Design review of a minibinder against a Cytophagales phosphohistidine phosphatase

Target phosphatase, possibly a single domain of the protein: MKTLYLMRHAKSSWSFDDLSDEQRPLNERGRTDAPRMGQALAERNIKLDLLLASTAVRSLTTAALVAKELEYQHDKIVVRPDIYHADPMTLLRVVRESPDEAQSVLLVGHNPGITELANLLSPSPLSEEMPTAAIVCLHFQVERWAEADTQNAEFYFFDCPRDSN

Starting binder, 84 residues: MSELEKAAKEFIRVARESDDPKEHEKAEEKLVEEAKKDPSKKADALAGLAPALGVLRYGPKNIKELMEKKTEAAINQAEKVLKQ

Modelled complex:
Amino acid sequence: MKTLYLMRHAKSSWSFDDLSDEQRPLNERGRTDAPRMGQALAERNIKLDLLLASTAVRSLTTAALVAKELEYQHDKIVVRPDIYHADPMTLLRVVRESPDEAQSVLLVGHNPGITELANLLSPSPLSEEMPTAAIVCLHFQVERWAEADTQNAEFYFFDCPRDSN
Amino acid sequence: MSELEKAAKEFIRVARESDDPKEHEKAEEKLVEEAKKDPSKKADALAGLAPALGVLRYGPKNIKELMEKKTEAAINQAEKVLKQ
């Protein structure tokens, strides 16, 4: 059985006119939400074998903040340029290219592609797009990642940041 | 000079001059601590840029050259924010 965590990067800042889209950092909400979601995964006693991020600073920073809570080494985060604003089929290809020794994979990606992939792999599509820092967990009854598809995906859980009001 | 501005200057100096991850982490922690005490947009901007630099420089090892332009852009932006 293979486990996939699909995560939308945490909330980013729009305060930097001189930075490109790939260079935008997380805002205060994102810096709060990402470690909180990492803690939520740690409370589920998960072990993460592979963490994939895009070339965007917001994806990498989200990945690093989650990695810290899971005691996943930051230098083992794998950057895939093809995750950046990828469509859902490109994201699925990236997942299917994962090493077979990895039993669990977290992919930190971008909307709309990350939501569209989650919907393709879920028997009951999400009613709305994934919020920033939201996580969908899927199981695949497969021996190899290359076999993962819509026919063997099983939804396990959805989680997202809660308001701190 | 405020404590926030002192911490930001030291963080930028370390970011440009040091290859020691522990020195960077200490400077980042101090800057983030001072930023929590300050509700200004300047403090929030610095608190956002500092962790981004950490992951760009001391995160994934297999892509340092790919991320170099982003690292330089984040340092330059932190300097701009400090100077207004």

The site ran from a target loop carrying F16, D18 and L19, past E28 and R31, to a largely hydrophobic patch formed by V57, L60, I77 and V79. The binder covered it with helices 3 and 4 and their connecting loop. All structures, gains, losses and ties described here were computed rather than measured. Each variant was built on and compared with the baseline, the best design up to that point.

A47E, A52E and P60R together ranked far lower than the starting design. Binder A47 and A52 in helix 3 had only grazed the target, while the loop residue P60 had rested on target L60, I77 and V79. Charges at 52 and 60 may have suited their largely nonpolar surroundings poorly, but the variant had no reliable pose to inspect.

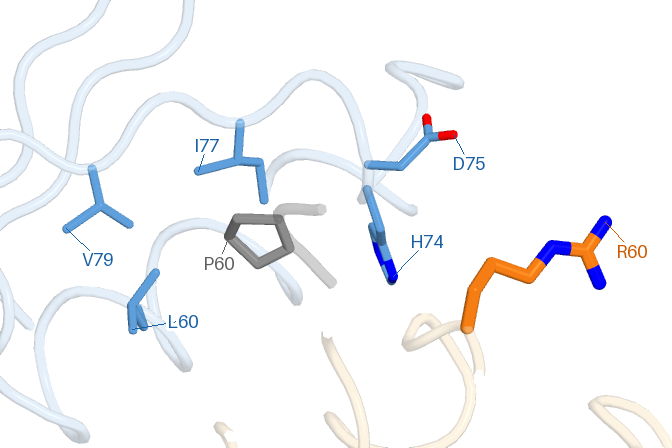
P60R laid onto the earlier pose near target L60, I77 and V79, with the old side chain gray, the new one orange and target residues blue. Throughout, dashed lines are the polar contacts of just the one model drawn; the text counts only contacts that most of the models share.

G48W, K69T and A73L were predicted to be strongly deleterious. Binder G48 had lain close to target P25, L26 and R31, while K69 and A73 in helix 4 had brushed target Q23. No dependable placement emerged. Tryptophan may have been too bulky at 48, though its effect was not isolated.

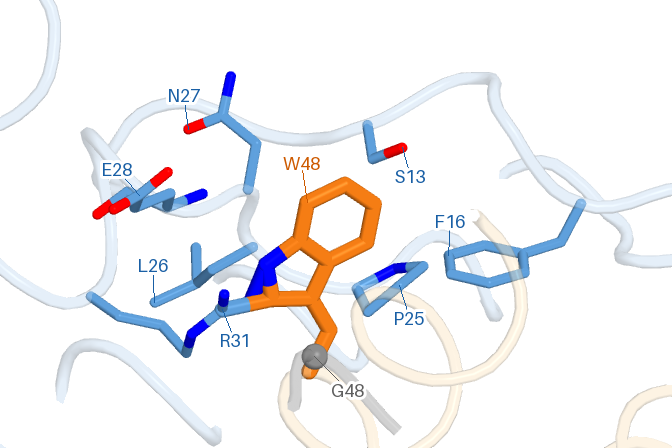
G48W beside target P25, L26 and R31.

With D44A, Y58Q, A73E and Q77H, predicted affinity fell sharply. The mutations removed the acid that paired binder position 44 with target R31 and replaced the glutamine lying against target F16 and L19. Either could have mattered, but the new pose was too uncertain to tell.

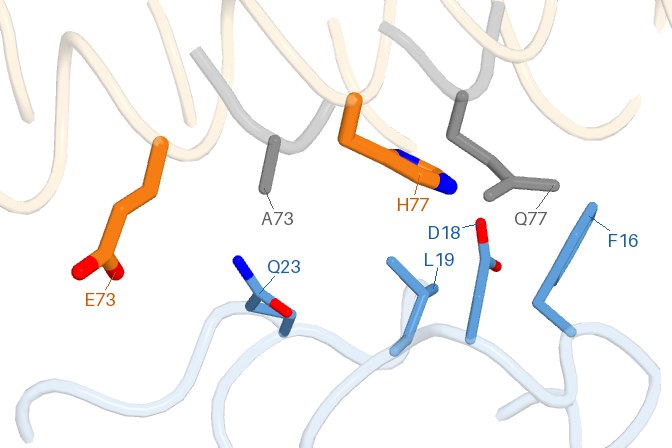
Q77H and A73E with target F16, D18, L19 and Q23.

L56F alone ranked lower. The larger helix 3 side chain kept its contact with target V57 and reached L60, but binder P60 lost that same leucine and binder K61 lost its salt bridge to target D75. The ring appeared to gain contact at its neighbors' expense.

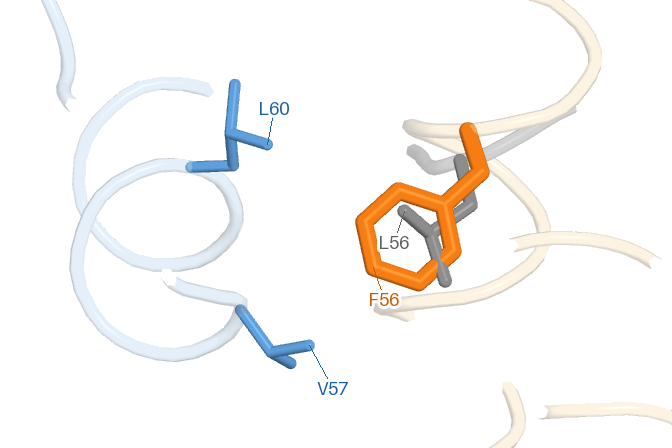
L56F next to target V57 and L60.

A47E, L49V, I63V and A73D were expected to hurt. Binder E47 formed a salt bridge with target R31, but the shorter valines gave up packing on target F16 at position 49 and on target V79 at position 63, and the pose shifted. The new charge pair apparently did not make up for the lost hydrophobic contact.

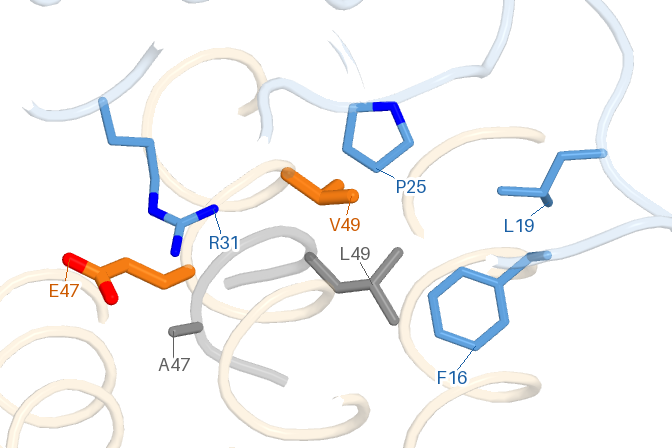
L49V and A47E with target F16, L19, P25 and R31.

Predicted affinity fell with Y58R, K70R and Q77Y. Binder R70 made a salt bridge to target E22 but left Q23 and V57, while Y77 retained the contacts with target F16 and L19. Binder K61 also let go of target D75, so the losses may have outweighed the added polar contacts.

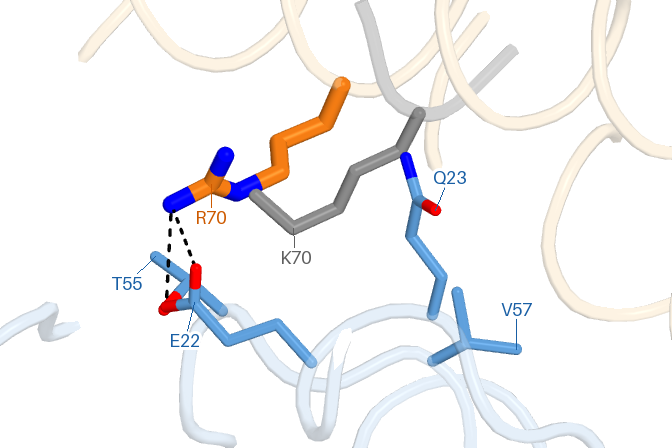
K70R among target E22, Q23, T55 and V57.

The variant carrying G48Y, V55H and Q77M ranked far lower. It could not be placed with confidence. Plausible causes included crowding by the tyrosine at 48 and a polar histidine where binder V55 had met the nonpolar target residues L60 and A64.

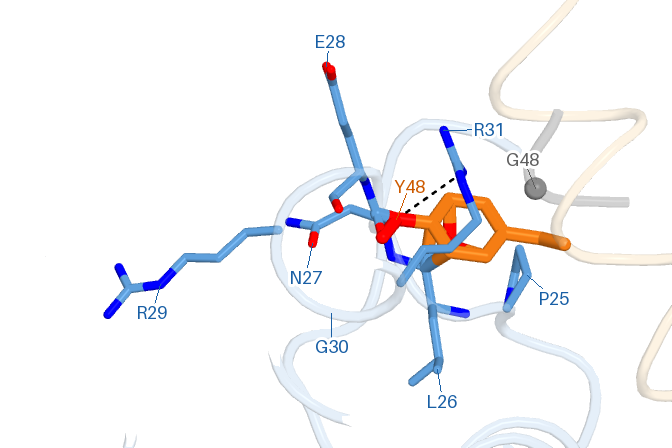
G48Y alongside the target stretch from P25 to R31.

G48E on its own was predicted to be beneficial and became the baseline. Where glycine had scarcely reached the target, glutamate hydrogen-bonded to target S13 and lay against F16 and N27. Binder P51 also gained packing on target R31, and binder A73 on target Q23. A flexible side chain with a polar tip seemed to suit this partly polar surface.

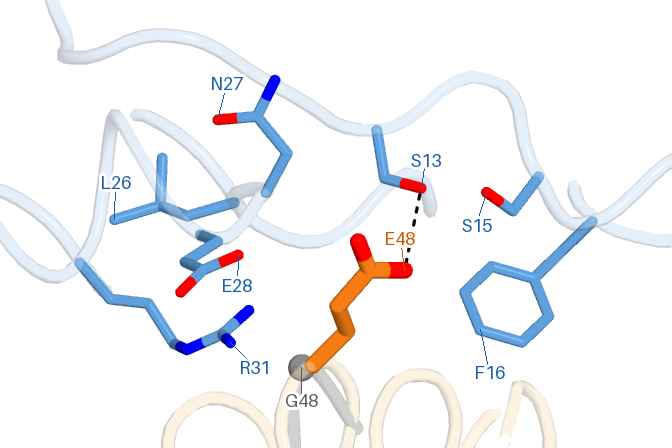
G48E with target S13, S15, F16 and N27.

Adding P51F to that baseline lowered predicted affinity. The phenylalanine in helix 3 met target R31, as proline had, and found no new partner, while binder K61 lost its packing against target D75. These small changes did not clearly explain the decline.

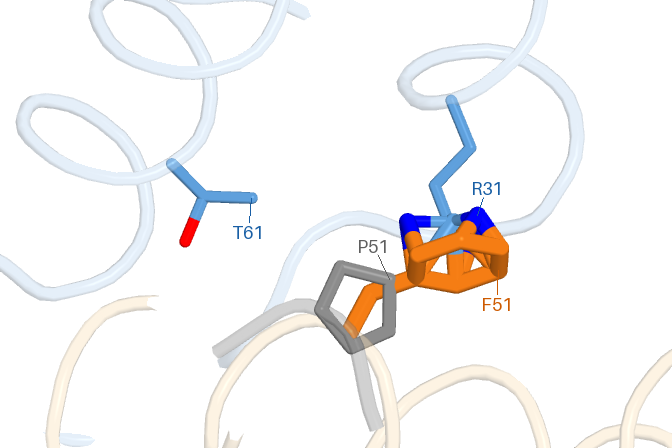
P51F near target R31 and T61.

A73I was predicted to be neutral and was not kept. Isoleucine touched target Q23 just as alanine had. Elsewhere, binder N62 gained contacts with target V78 and V79 while binder K70 lost packing on target E22 and V57, suggesting a roughly even trade along helix 4.

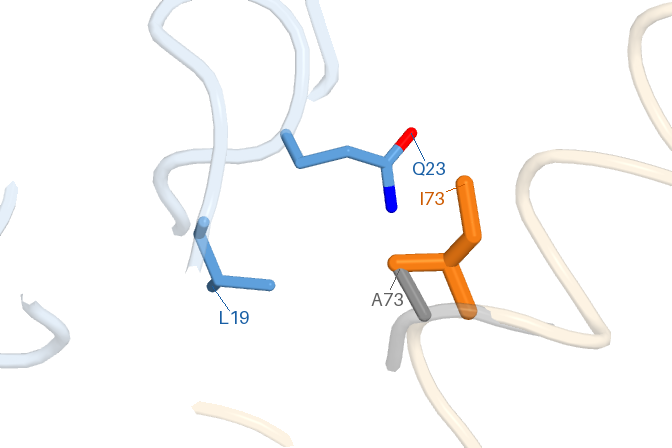
A73I beside target L19 and Q23.

N62Q, K70L and N76K ranked higher, and all were carried forward with G48E. Binder Q62 now reached target V79. L70 gave up the salt bridge that lysine had by then formed with target E22 but stayed on V57, a natural partner for leucine, and K76 made no lasting contact. Binder E48 added a hydrogen bond to target S15, while binder V55 and L56 moved to target L65 and L60, respectively. No single mutation could be credited.

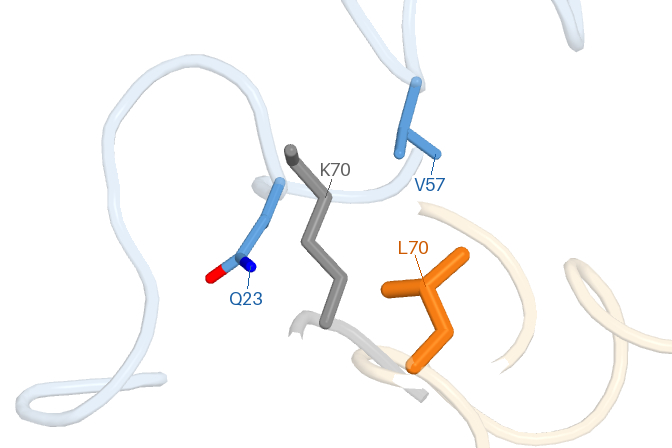
K70L with target Q23 and V57, the old binder laid onto the new pose.

A45S, P60A and Q62T were expected to hurt badly. The original residues had contacted target F16, the D75 and I77 pair, and V79, respectively. The variant had no trustworthy pose, but replacing proline may have loosened the binder's loop while the shorter threonine weakened a nearby contact.

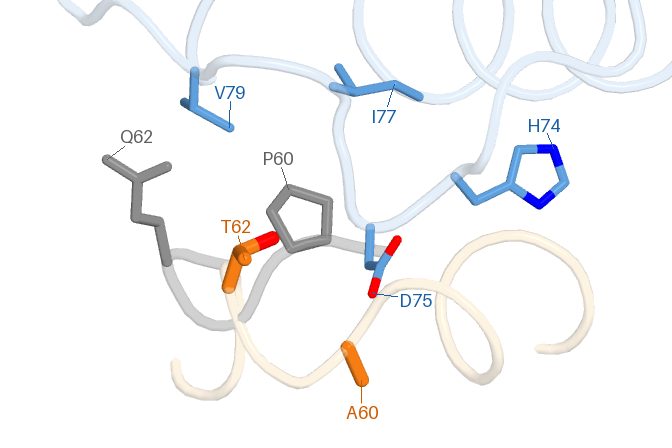
P60A and Q62T laid onto the earlier pose near target D75, I77 and V79.

Predicted affinity dropped steeply with V55S, P60D, M67K and L70A. Binder V55 had been sitting on target T61 and L65, and L70 on target V57, so serine and alanine probably removed useful nonpolar surface. Aspartate at 60 may also have repelled target D75. No convincing complex was available to check either idea.

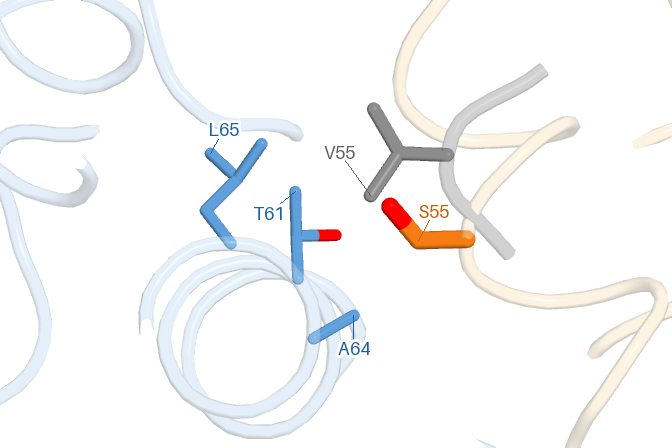
V55S facing target T61, A64 and L65.

L49W, L56F and L70I ranked far below the baseline. These leucines had contacted target F16, L60 and V57, respectively, and their replacement left the pose unresolved. Since the new residues were all hydrophobic too, size and shape probably mattered.

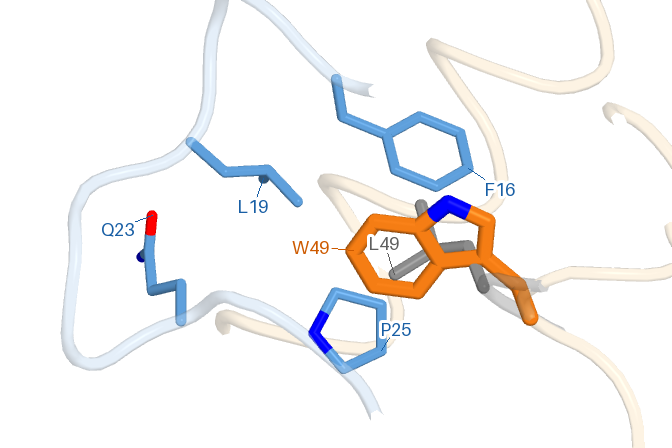
L49W with target F16, L19, Q23 and P25.

The combination of E48I, L56D, Y58N and L70A was predicted to be highly deleterious. Isoleucine could not reproduce the side-chain hydrogen bonds to target S13 and S15, aspartate brought a charge toward target L60, and alanine offered less surface to target V57. Without a reliable pose, these remained candidate explanations.

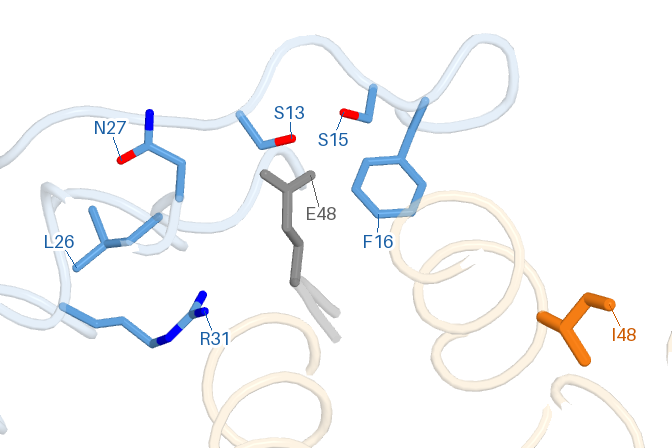
E48I laid onto the earlier pose beside target S13, S15, F16 and N27.

With A45L, E48G, P51F and I63L, predicted affinity rose, and the variant became the baseline. Binder L45 covered target S15 as well as F16, F51 extended from target R31 to T61 and L65, and L63 spanned target L60 and V79. Restoring glycine at 48 sacrificed the glutamate's hydrogen bonds, but binder K41 now bonded to target S15 and binder D44 to the backbone of target E28. P51F had ranked lower with E48 present, so glycine may have let helix 3 settle where the ring could reach further, though no variant tested that pair alone.

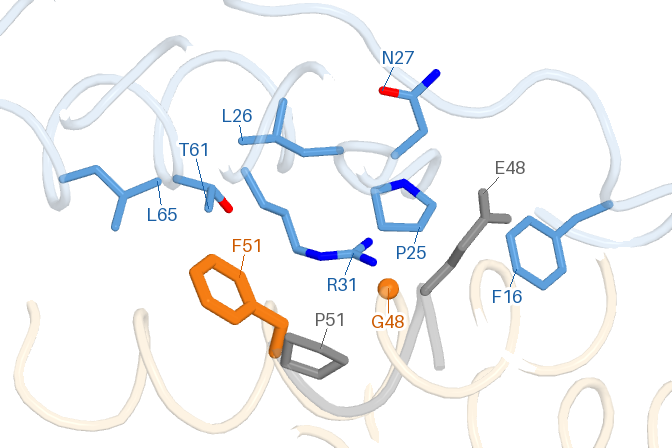
E48G and P51F with target P25, L26, R31, T61 and L65.

D44W, L45E, Q62H and K80P ranked much lower. The mutations removed the charges behind the salt bridges from binder D44 to target R31 and from binder K80 to target D17 and D18, and put an acid where leucine had covered target F16. Proline may also have distorted helix 4. The pose was uncertain, and the causes could not be separated.

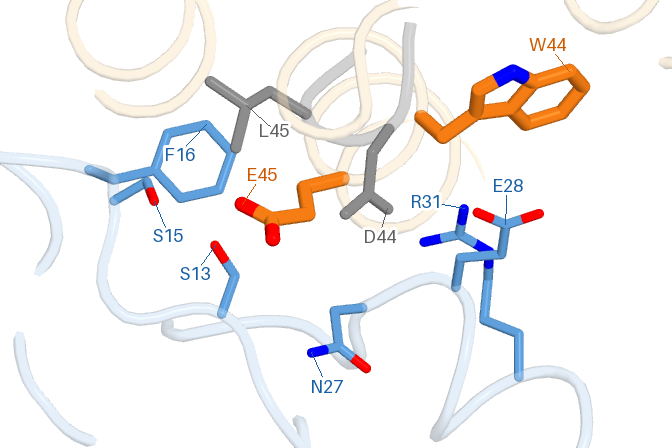
D44W and L45E laid onto the earlier pose near target S15, F16, E28 and R31.

The best design overall carried A45L, P51F, N62Q, I63L, K70L and N76K, with position 48 back at glycine. It ranked far higher than the start, and its interface was predicted with confidence.

Final binder: MSELEKAAKEFIRVARESDDPKEHEKAEEKLVEEAKKDPSKKADLLAGLAFALGVLRYGPKQLKELMEKLTEAAIKQAEKVLKQ

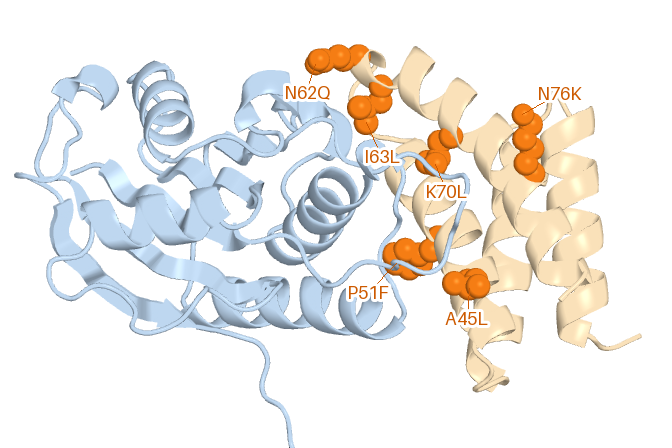
The final complex, with the target pale blue, the binder pale orange and side chains that differ from the start as orange spheres.

The predictions favored well-fitted hydrophobic packing at both ends of the site. Binder L45, L49 and Q77 gathered around target F16. Binder F51, V55, L56, Q62, L63 and L70 covered the surface formed by target V57, L60, T61, L65 and V79, with binder P60 against target D75 and I77. Polar support came from an acid at binder position 44 facing target R31, a lysine at 41 facing target S15, and a lysine at 80 facing target D17 and D18. Position 48 depended on context: glutamate was favored with proline at 51, whereas the best design paired glycine with phenylalanine.

The predictions argued against aromatic residues at binder positions 48 and 56, replacing L49 or P60, polar residues at 55 and 56, alanine at 70, and trading packing for a new salt bridge. Apart from L56F, those warnings came from combined mutations and applied less certainly to any one position.